The starting design is an 87-residue minibinder that lays its first two helices against strands and loops of the target, a Spore coat protein U/FanG domain-containing protein from Xanthomonadales.

Target sequence: MRLSQTRLFAALFVAGIAPAYAANDSTQFDVTITITSTCDIHTVAATDVNFGSVASSATNIDQQGQLTVNCTPGTGYTIALDNGQNGADVNSRAMSDGTNQVPYQLYRAAARGAGDVWGSTTGGGGNVLAGSGTGAAQNLPVYGRTPSANFPSATYTDVVTATVTY

Starting design: QEPSEKTREFYRRILEILRDMLEEGGDDPEKFEEIHDVRRIMMNVMVAKNPGYAEVRDRLEEMFEEVAAGERSVEEIIEFIEELLAQ

The two are predicted to dock like this:
């Protein structure tokens, strides 16, 4: 005689830690700025290339001035120097007293080699100074040389214009 | 065109300066290279004043290059300059 066991189903409550679930929904929007490139070469004044007061026996007189450029970070630029007020080309720069002239030259490098002459010719084989902006002031030496002071006693001057192109 | 008296005075002064530089330091190869570079500065200003001086500039360039190559003596340049000054 099979005794049918009526099994009472005891509901076993497992007291577990129920995970906390949060539903999420999301959307997106753009935040945009456009920054333009610019250069400034005039806000900090250039300093002169001043050969000073020298005896007429002085030779190979080297001095320097300084340009200060500030360009937007990563902006490529070139800086050209003109021939001055007395030069027919970059190779014939001279200071003048109104009557006589004293030859001089300007360079991009302290070595003052023939390949370092600072001029206004762009491109391959050019003589402009190339650089890249940092977002801060960059101090750029202007190296000068006058070969000889053996000229009539006077004060000789020239005016050179520096132009940044970007 | 005939150079002015001022242009002739400038020309003679450039030649005298160059001769004196060569006499003082032309035998030192490093100083000779400096004199070669500064000669170009002075002679280019001279030729800008009167293009008739271009032949002298070009001859001096050639003589300086020959000295740099060991093919000419510095004294030959000084003698050439002195010949020009004697005219």
């Amino acid at each position: 005689m099979r005794l049918s066991q009526t099994r009472l189903f005891a509901a076993l409550f497992v007291a577990g830690i129920a995970p906390a679930y949060a539903a999420n929904d999301s959307t997106q929007f753009d935040v945009t700025i456009t920054i333009t490139s610019t250069c400034d070469i005039h806000t900090v004044a250039a300093t002169d290339v001043n050969f000073g007061s020298v005896a007429s026996s002085a030779t190979n007189i080297d001095q320097q001035g300084q340009l200060t450029v500030n360009c937007t970070p990563g902006t490529g630029y070139t800086i050209a120097l003109d021939n001055g007020q007395n030069g027919a080309d970059v190779n014939s720069r001279a200071m003048s007293d109104g009557t006589n002239q004293v030859p001089y030259q300007l360079y991009r490098a302290a070595a003052r080699g023939a390949g370092d002459v600072w001029g206004s010719t762009t491109g391959g084989g050019g003589n402009v100074l190339a650089g890249s902006g940092t977002g801060a002031a960059q101090n750029l030496p202007v190296y000068g040389r006058t070969p000889s002071a053996n000229f009539p006693s006077a004060t000789y001057t020239d005016v050179v214009t520096a132009t940044v192109t970007y | 065109q005939e150079p002015s008296e001022k242009t002739r005075e400038f020309y003679r002064r450039i030649l005298e300066i160059l001769r004196d530089m060569l006499e003082e330091g032309g035998d030192d190869p490093e100083k000779f290279e400096e004199i070669h570079d500064v000669r170009r500065i002075m002679m280019n200003v001279m030729v800008a004043k009167n293009p008739g001086y271009a032949e002298v500039r070009d001859r001096l360039e050639e003589m300086f290059e020959e000295v740099a190559a060991g093919e000419r003596s510095v004294e030959e340049i000084i003698e050439f300059i002195e010949e020009l000054l004697a005219q």

From helix 1, Phe10, Arg13 and Ile17 gather around the target's Phe151, while Met21 reaches its Thr59. From helix 2, Val38, Ile41, Met42 and Val45 cover a patch around the target's Pro103 and Pro147. All structures and changes in binding described here are computational predictions, unconfirmed by measurement.

## Round 1: R39M and K49V

Both substitutions fall in helix 2, where Arg39 has no lasting target contact and Lys49 grazes the target's Gln101. The predicted gain is large, and this becomes the best design so far. Met39 is no more engaged and Val49 still only grazes Gln101, so the contacts do not explain the gain.

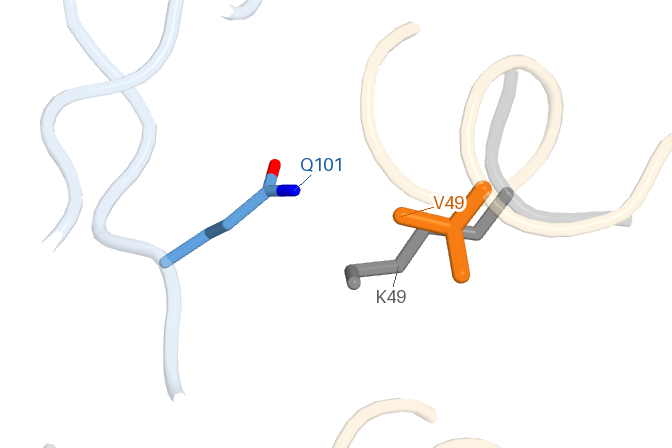
K49V beside the target's Gln101, with the old side chain gray, the new one orange and target residues blue. Throughout, dashed lines are the polar contacts of just the one model drawn; the text goes by what most predictions agree on, which may be fewer bonds.

## Round 2: M42L and V49K

Met42, resting on the target's Pro103, becomes leucine, and Val49, near its Gln101, reverts to lysine. The modelled interface holds level, and neither substitution is kept. Leu42 touches the target's Pro103 and Pro147, and Lys49 leans on Gln101. Valine at 49 therefore seems dispensable.

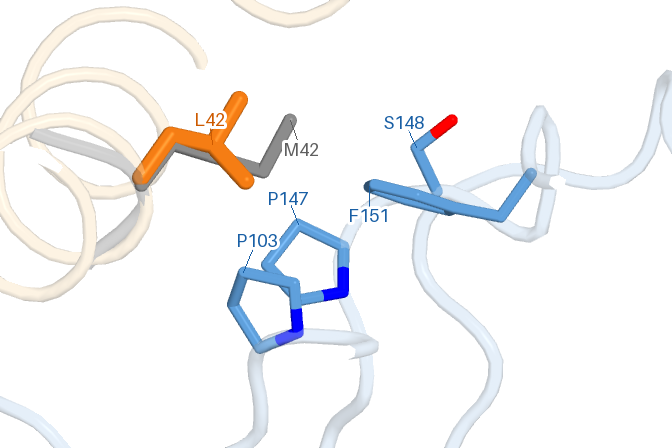
M42L with the target's Pro103, Pro147, Ser148 and Phe151.

## Round 3: K6R and V49F

Lys6 in helix 1 lies against the target's Thr99 and hydrogen-bonds to its backbone, while Val49 skims the target's Gln101. The variant underperforms badly in silico. Arg6 stays against Thr99 without the bond, and Phe49 hardly reaches Gln101. Either the missing bond or an unburied aromatic ring could be responsible.

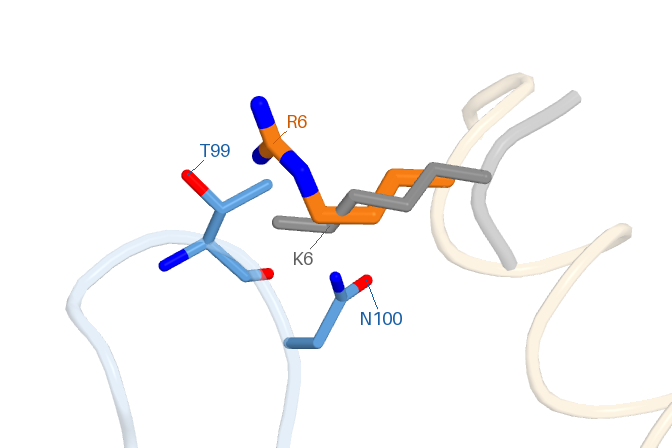
K6R with the target's Thr99 and Asn100.

## Round 4: F10M and I41V

Phe10 sits against the target's Gln101, Pro103 and Phe151, and Ile41 against its Pro147. Substituting both brings a large predicted loss. The binder can no longer be placed reliably, so its new contacts are unknown. Trimming two central hydrophobic side chains may loosen the fit, though neither can be singled out.

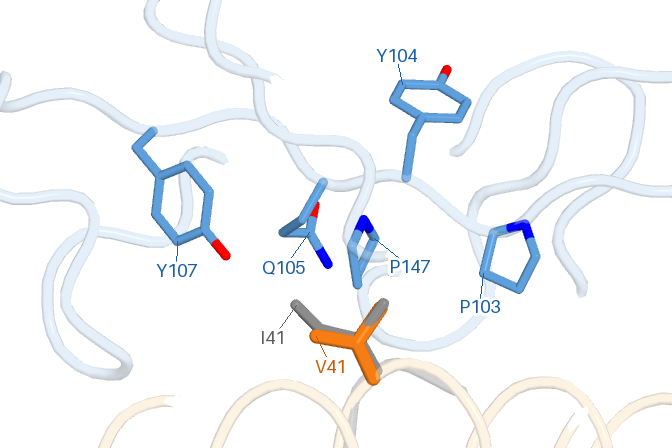
I41V with the target's Pro103, Tyr104, Gln105 and Pro147.

## Round 5: F10L and V38I

Leucine now replaces the Phe10 ring beside the target's Pro103 and Phe151, while Val38, on its Pro147, grows by one carbon. The modelled interface deteriorates sharply, leaving no trustworthy pose. Both positions remain hydrophobic, which suggests a problem of shape.

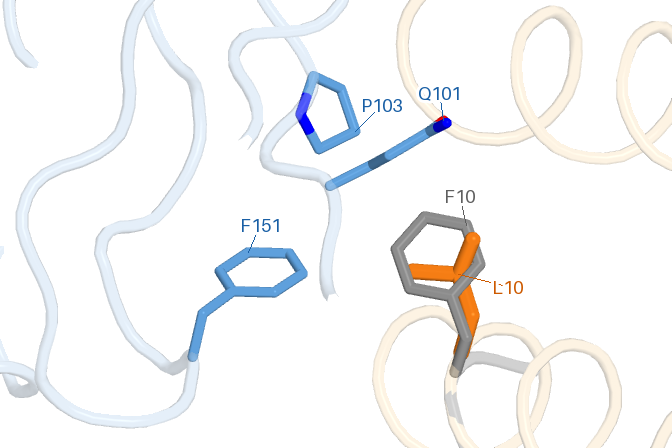
F10L with the target's Gln101, Pro103 and Phe151.

## Round 6: I41W and N44H

Rings replace Ile41, which contacts the target's Pro147, and Asn44, which contacts its Asn91. The result is a large predicted loss, with the binder's position uncertain. Tryptophan may be too bulky where helix 2 runs close to the target, but the histidine could contribute.

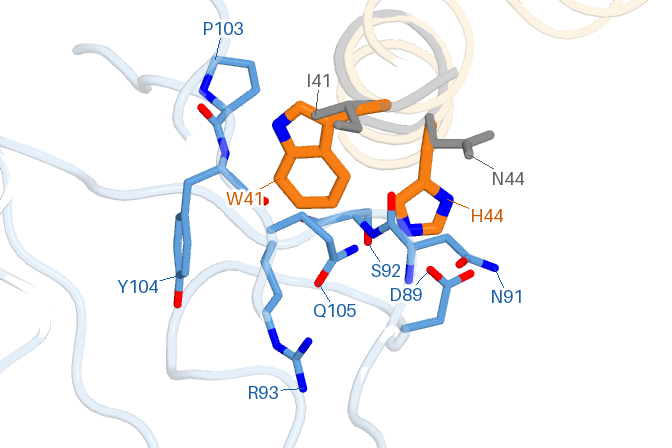
I41W and N44H laid onto the earlier design's pose, near the target's Asn91, Ser92, Pro103 and Tyr104.

## Round 7: E34I and I41L

Glu34 in helix 2 just brushes the target's Asn60, and Ile41 rests on its Pro147. This pair underperforms in silico. Ile34 finds no stable partner, while Leu41 adds the target's Pro103 and Tyr104. Elsewhere, Phe10 leaves the target's Pro103, Met21 trades its Thr59 for Pro147, and Asn44 picks up its Ser92. Leucine's different branching may shift how the binder sits, offsetting the added contacts.

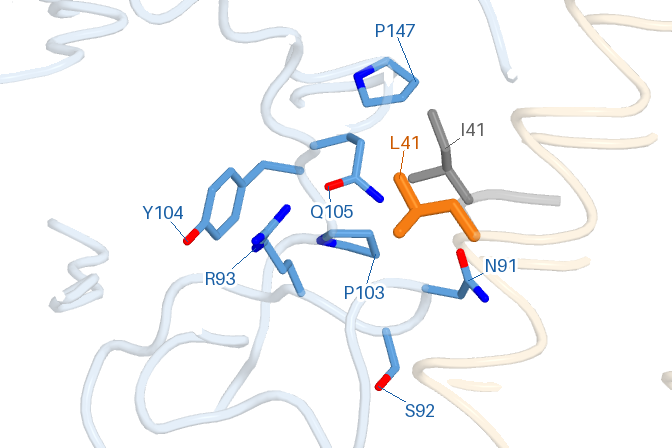
I41L with the target's Pro103, Tyr104, Gln105 and Pro147.

## Round 8: I41Y and A48F

Aromatics replace Ile41, on the target's Pro147, and Ala48, at the edge of its Ala88 and Ser92. The modelled interface deteriorates severely, and no dependable arrangement emerges. The added bulk plausibly holds helix 2 away from the surface.

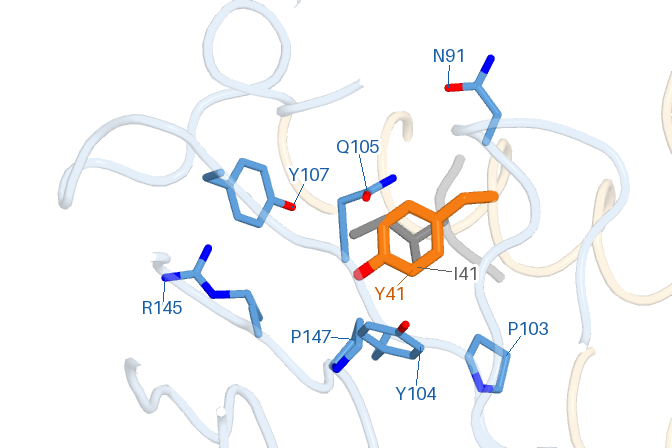
I41Y with the target's Pro103, Tyr104, Tyr107 and Pro147.

## Round 9: V38D and P51M

Val38 covers the target's Pro147, whereas Pro51 in helix 3 makes no consistent contact. A large predicted loss follows, with no well-defined complex. Burying a charged carboxylate against proline would be costly, although removing Pro51 might also disturb the binder's own fold.

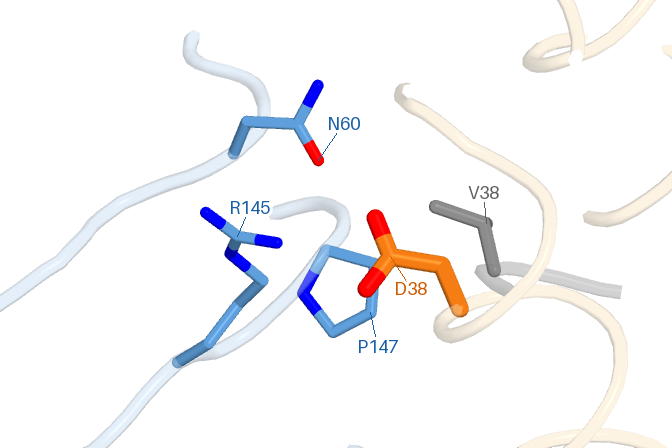
V38D laid onto the earlier design's pose, near the target's Asn60, Arg145 and Pro147.

## Round 10: R13L and I41W

Arg13 hydrogen-bonds to the backbone of the target's Asn150 and lies on its Phe151, while Ile41 meets its Pro147. In silico the variant underperforms by a wide margin, and its placement is unresolved. Tryptophan at 41 is again suspect, but leucine's side chain also cannot supply arginine's hydrogen bond.

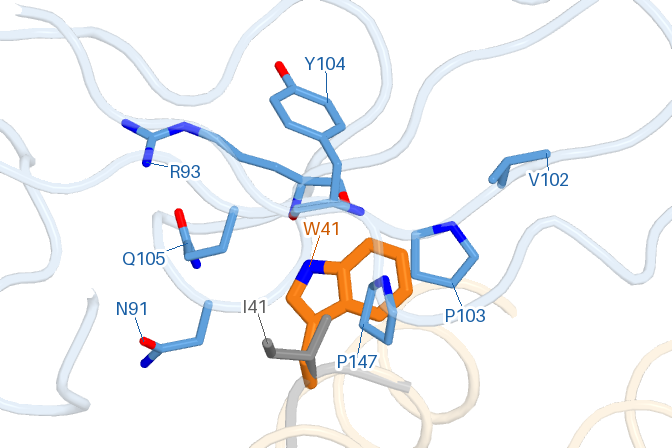
I41W laid onto the earlier design's pose, near the target's Pro103, Tyr104, Gln105 and Pro147.

## Round 11: M21I and D37H

Met21 touches the target's Thr59, and Asp37 in helix 2 only skirts its Ala114. Predicted binding is essentially unchanged, so the pair is not adopted. His37 hydrogen-bonds to the target's Tyr107 and nestles against it and Ala114, but Ile21 loses hold of the target. A gain at one site may cancel a loss at the other.

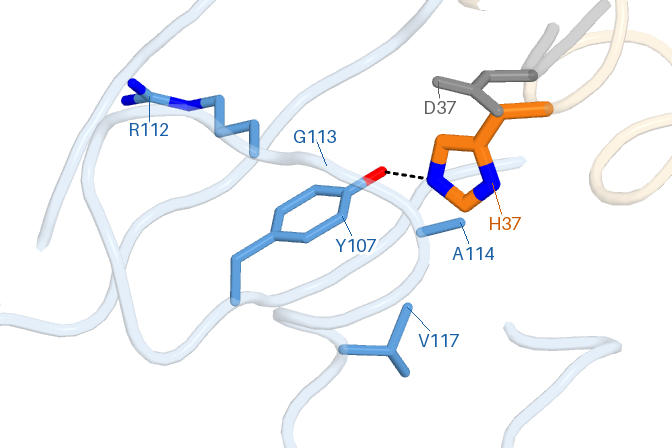
D37H with the target's Tyr107, Arg112 and Ala114.

## Round 12: E34F and D37E

Glu34 and Asp37 make glancing contact with the target's Asn60 and Ala114, respectively. Their substitution gives a large predicted loss. Yet Phe34 lies against the target's Asn60 and Arg145, and Glu37 against its Ala114. Those contacts alone do not explain the loss, though a polar, positively charged patch may suit glutamate at 34 better than a hydrophobic group.

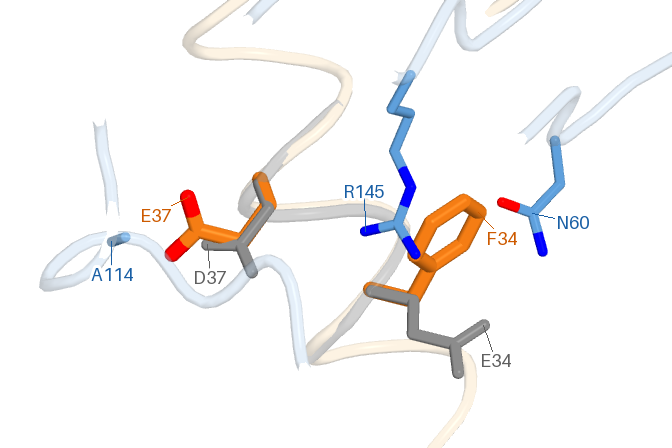
E34F and D37E with the target's Asn60, Ala114 and Arg145.

## Round 13: R13L and E34Y

Leucine replaces Arg13, the partner of the target's Asn150 and Phe151, and tyrosine replaces Glu34, near its Asn60. The modelled interface deteriorates greatly, with no convincing pose. Each position has now featured in repeated losses, suggesting that the original charged residues are useful, although neither has been changed alone.

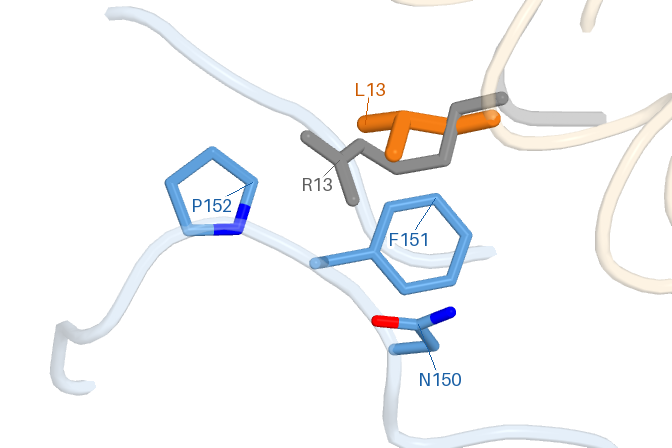
R13L with the target's Asn150, Phe151 and Pro152.

## Round 14: K6M and I41V

Lys6 bonds to the backbone of the target's Thr99, and Ile41 sits on its Pro147. The variant heavily underperforms the best design so far in silico. Met6 and Val41 keep those neighbours, but the hydrogen bond is gone. That echoes round 3, while the shorter valine echoes round 4, so either substitution could carry the cost.

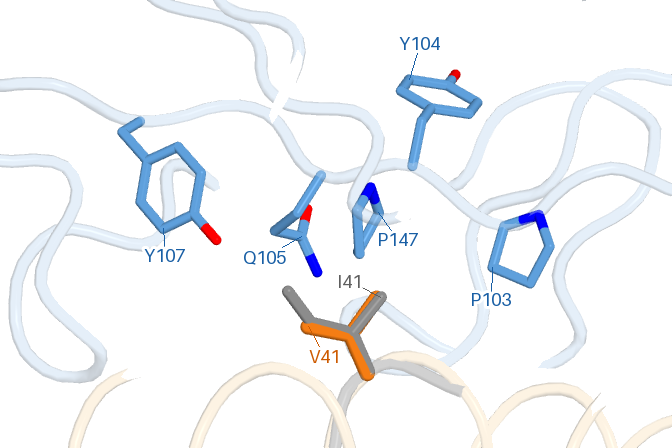
I41V with the target's Pro103, Gln105, Tyr107 and Pro147.

## Round 15: F10M and V38N

Methionine replaces Phe10, which touches the target's Gln101, Pro103 and Phe151, and asparagine replaces Val38, on its Pro147. The modelled interface improves greatly, making this the best design so far.

Met10 retains the target's Gln101 and Pro103 but gives up Phe151. Asn38 stays on Pro147 and adds a hydrogen bond to the target's Asn60. The binder's unchanged Glu34 now also bonds to Asn60 and forms a salt bridge with the target's Arg145, while its Met21 reaches Pro147.

This polar network is a likely source of the gain, and a neutral amide should be easier to bury than the aspartate of round 9. Neither substitution is isolated, but Met10 is evidently tolerated here, which shifts suspicion for round 4 toward I41V.

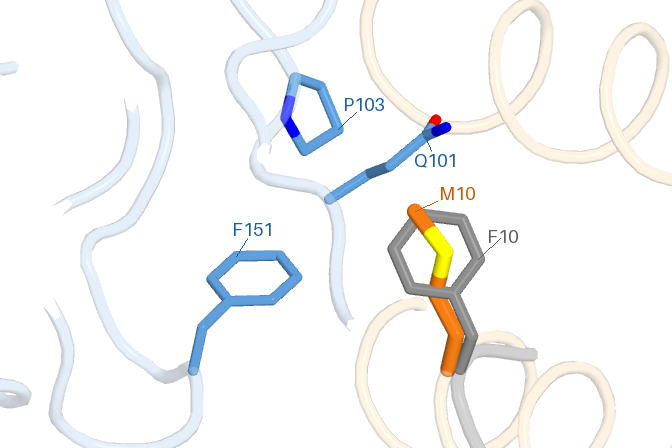
F10M with the target's Gln101, Pro103 and Phe151.

## Round 16: E2H and M42L

Glu2, in the binder's opening loop, has no regular target partner, while Met42 spans the target's Pro103 and Pro147. The variant performs about the same in silico and is not carried forward. His2 remains unengaged and Leu42 covers both prolines, apparently doing methionine's job.

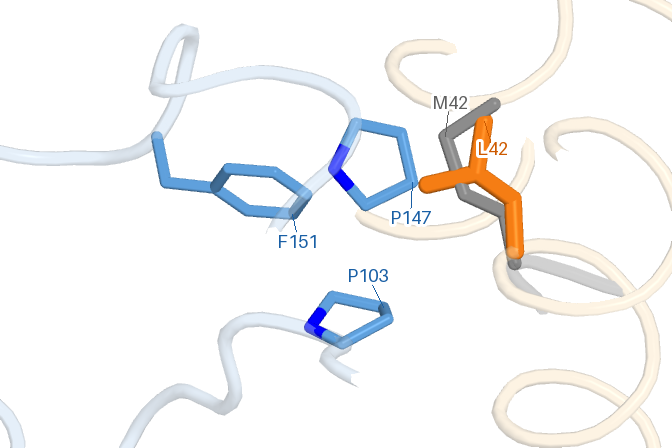
M42L with the target's Pro103, Pro147 and Phe151.

## Round 17: E9R and M42L

The same substitution of Met42, over the target's Pro103 and Pro147, now accompanies a charge reversal at Glu9, a helix 1 residue without persistent target contact. There is no appreciable predicted change, and the best design so far stands. Arg9 stays free, Leu42 keeps both prolines, and Lys6 regains its backbone bond to the target's Thr99. That bond alone seems insufficient to improve this design.

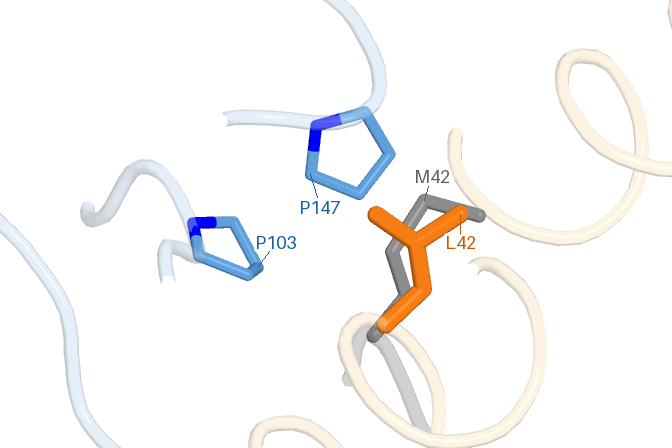
M42L with the target's Pro103 and Pro147.

## What this target wants

The best design overall comes from round 15 and carries F10M, V38N, R39M and K49V, a large predicted gain over the start.

Final design: QEPSEKTREMYRRILEILRDMLEEGGDDPEKFEEIHDNMRIMMNVMVAVNPGYAEVRDRLEEMFEEVAAGERSVEEIIEFIEELLAQ

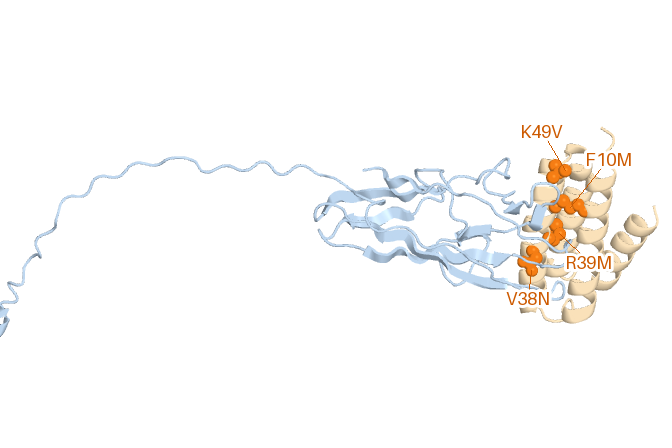
The whole final complex, with the target pale blue, the binder pale orange and side chains that differ from the start as orange spheres.

The predictions favor moderately sized hydrophobic side chains over the target's Pro103 and Pro147, supplied by the binder's Ile41, Met42 and Val45. Position 41 looks especially demanding: valine, leucine, tyrosine and tryptophan all appear only in losing variants, though always with a second substitution. Position 42 accepts methionine or leucine.

On helix 1, the favored arrangement puts Met10 on the target's Gln101 and Pro103, Arg13 and Ile17 on its Asn150 and Phe151, Met21 on its Thr59 and Pro147, and Lys6 on its Thr99. Replacing Lys6 or Arg13 consistently accompanies large predicted losses.

Beside the hydrophobic patch, the predictions favor polar partners for the target's Asn60 and Arg145, namely glutamate at binder position 34 and neutral asparagine at 38. They argue against hydrophobic or aromatic residues at 34, aspartate at 38 and aromatic bulk at 41.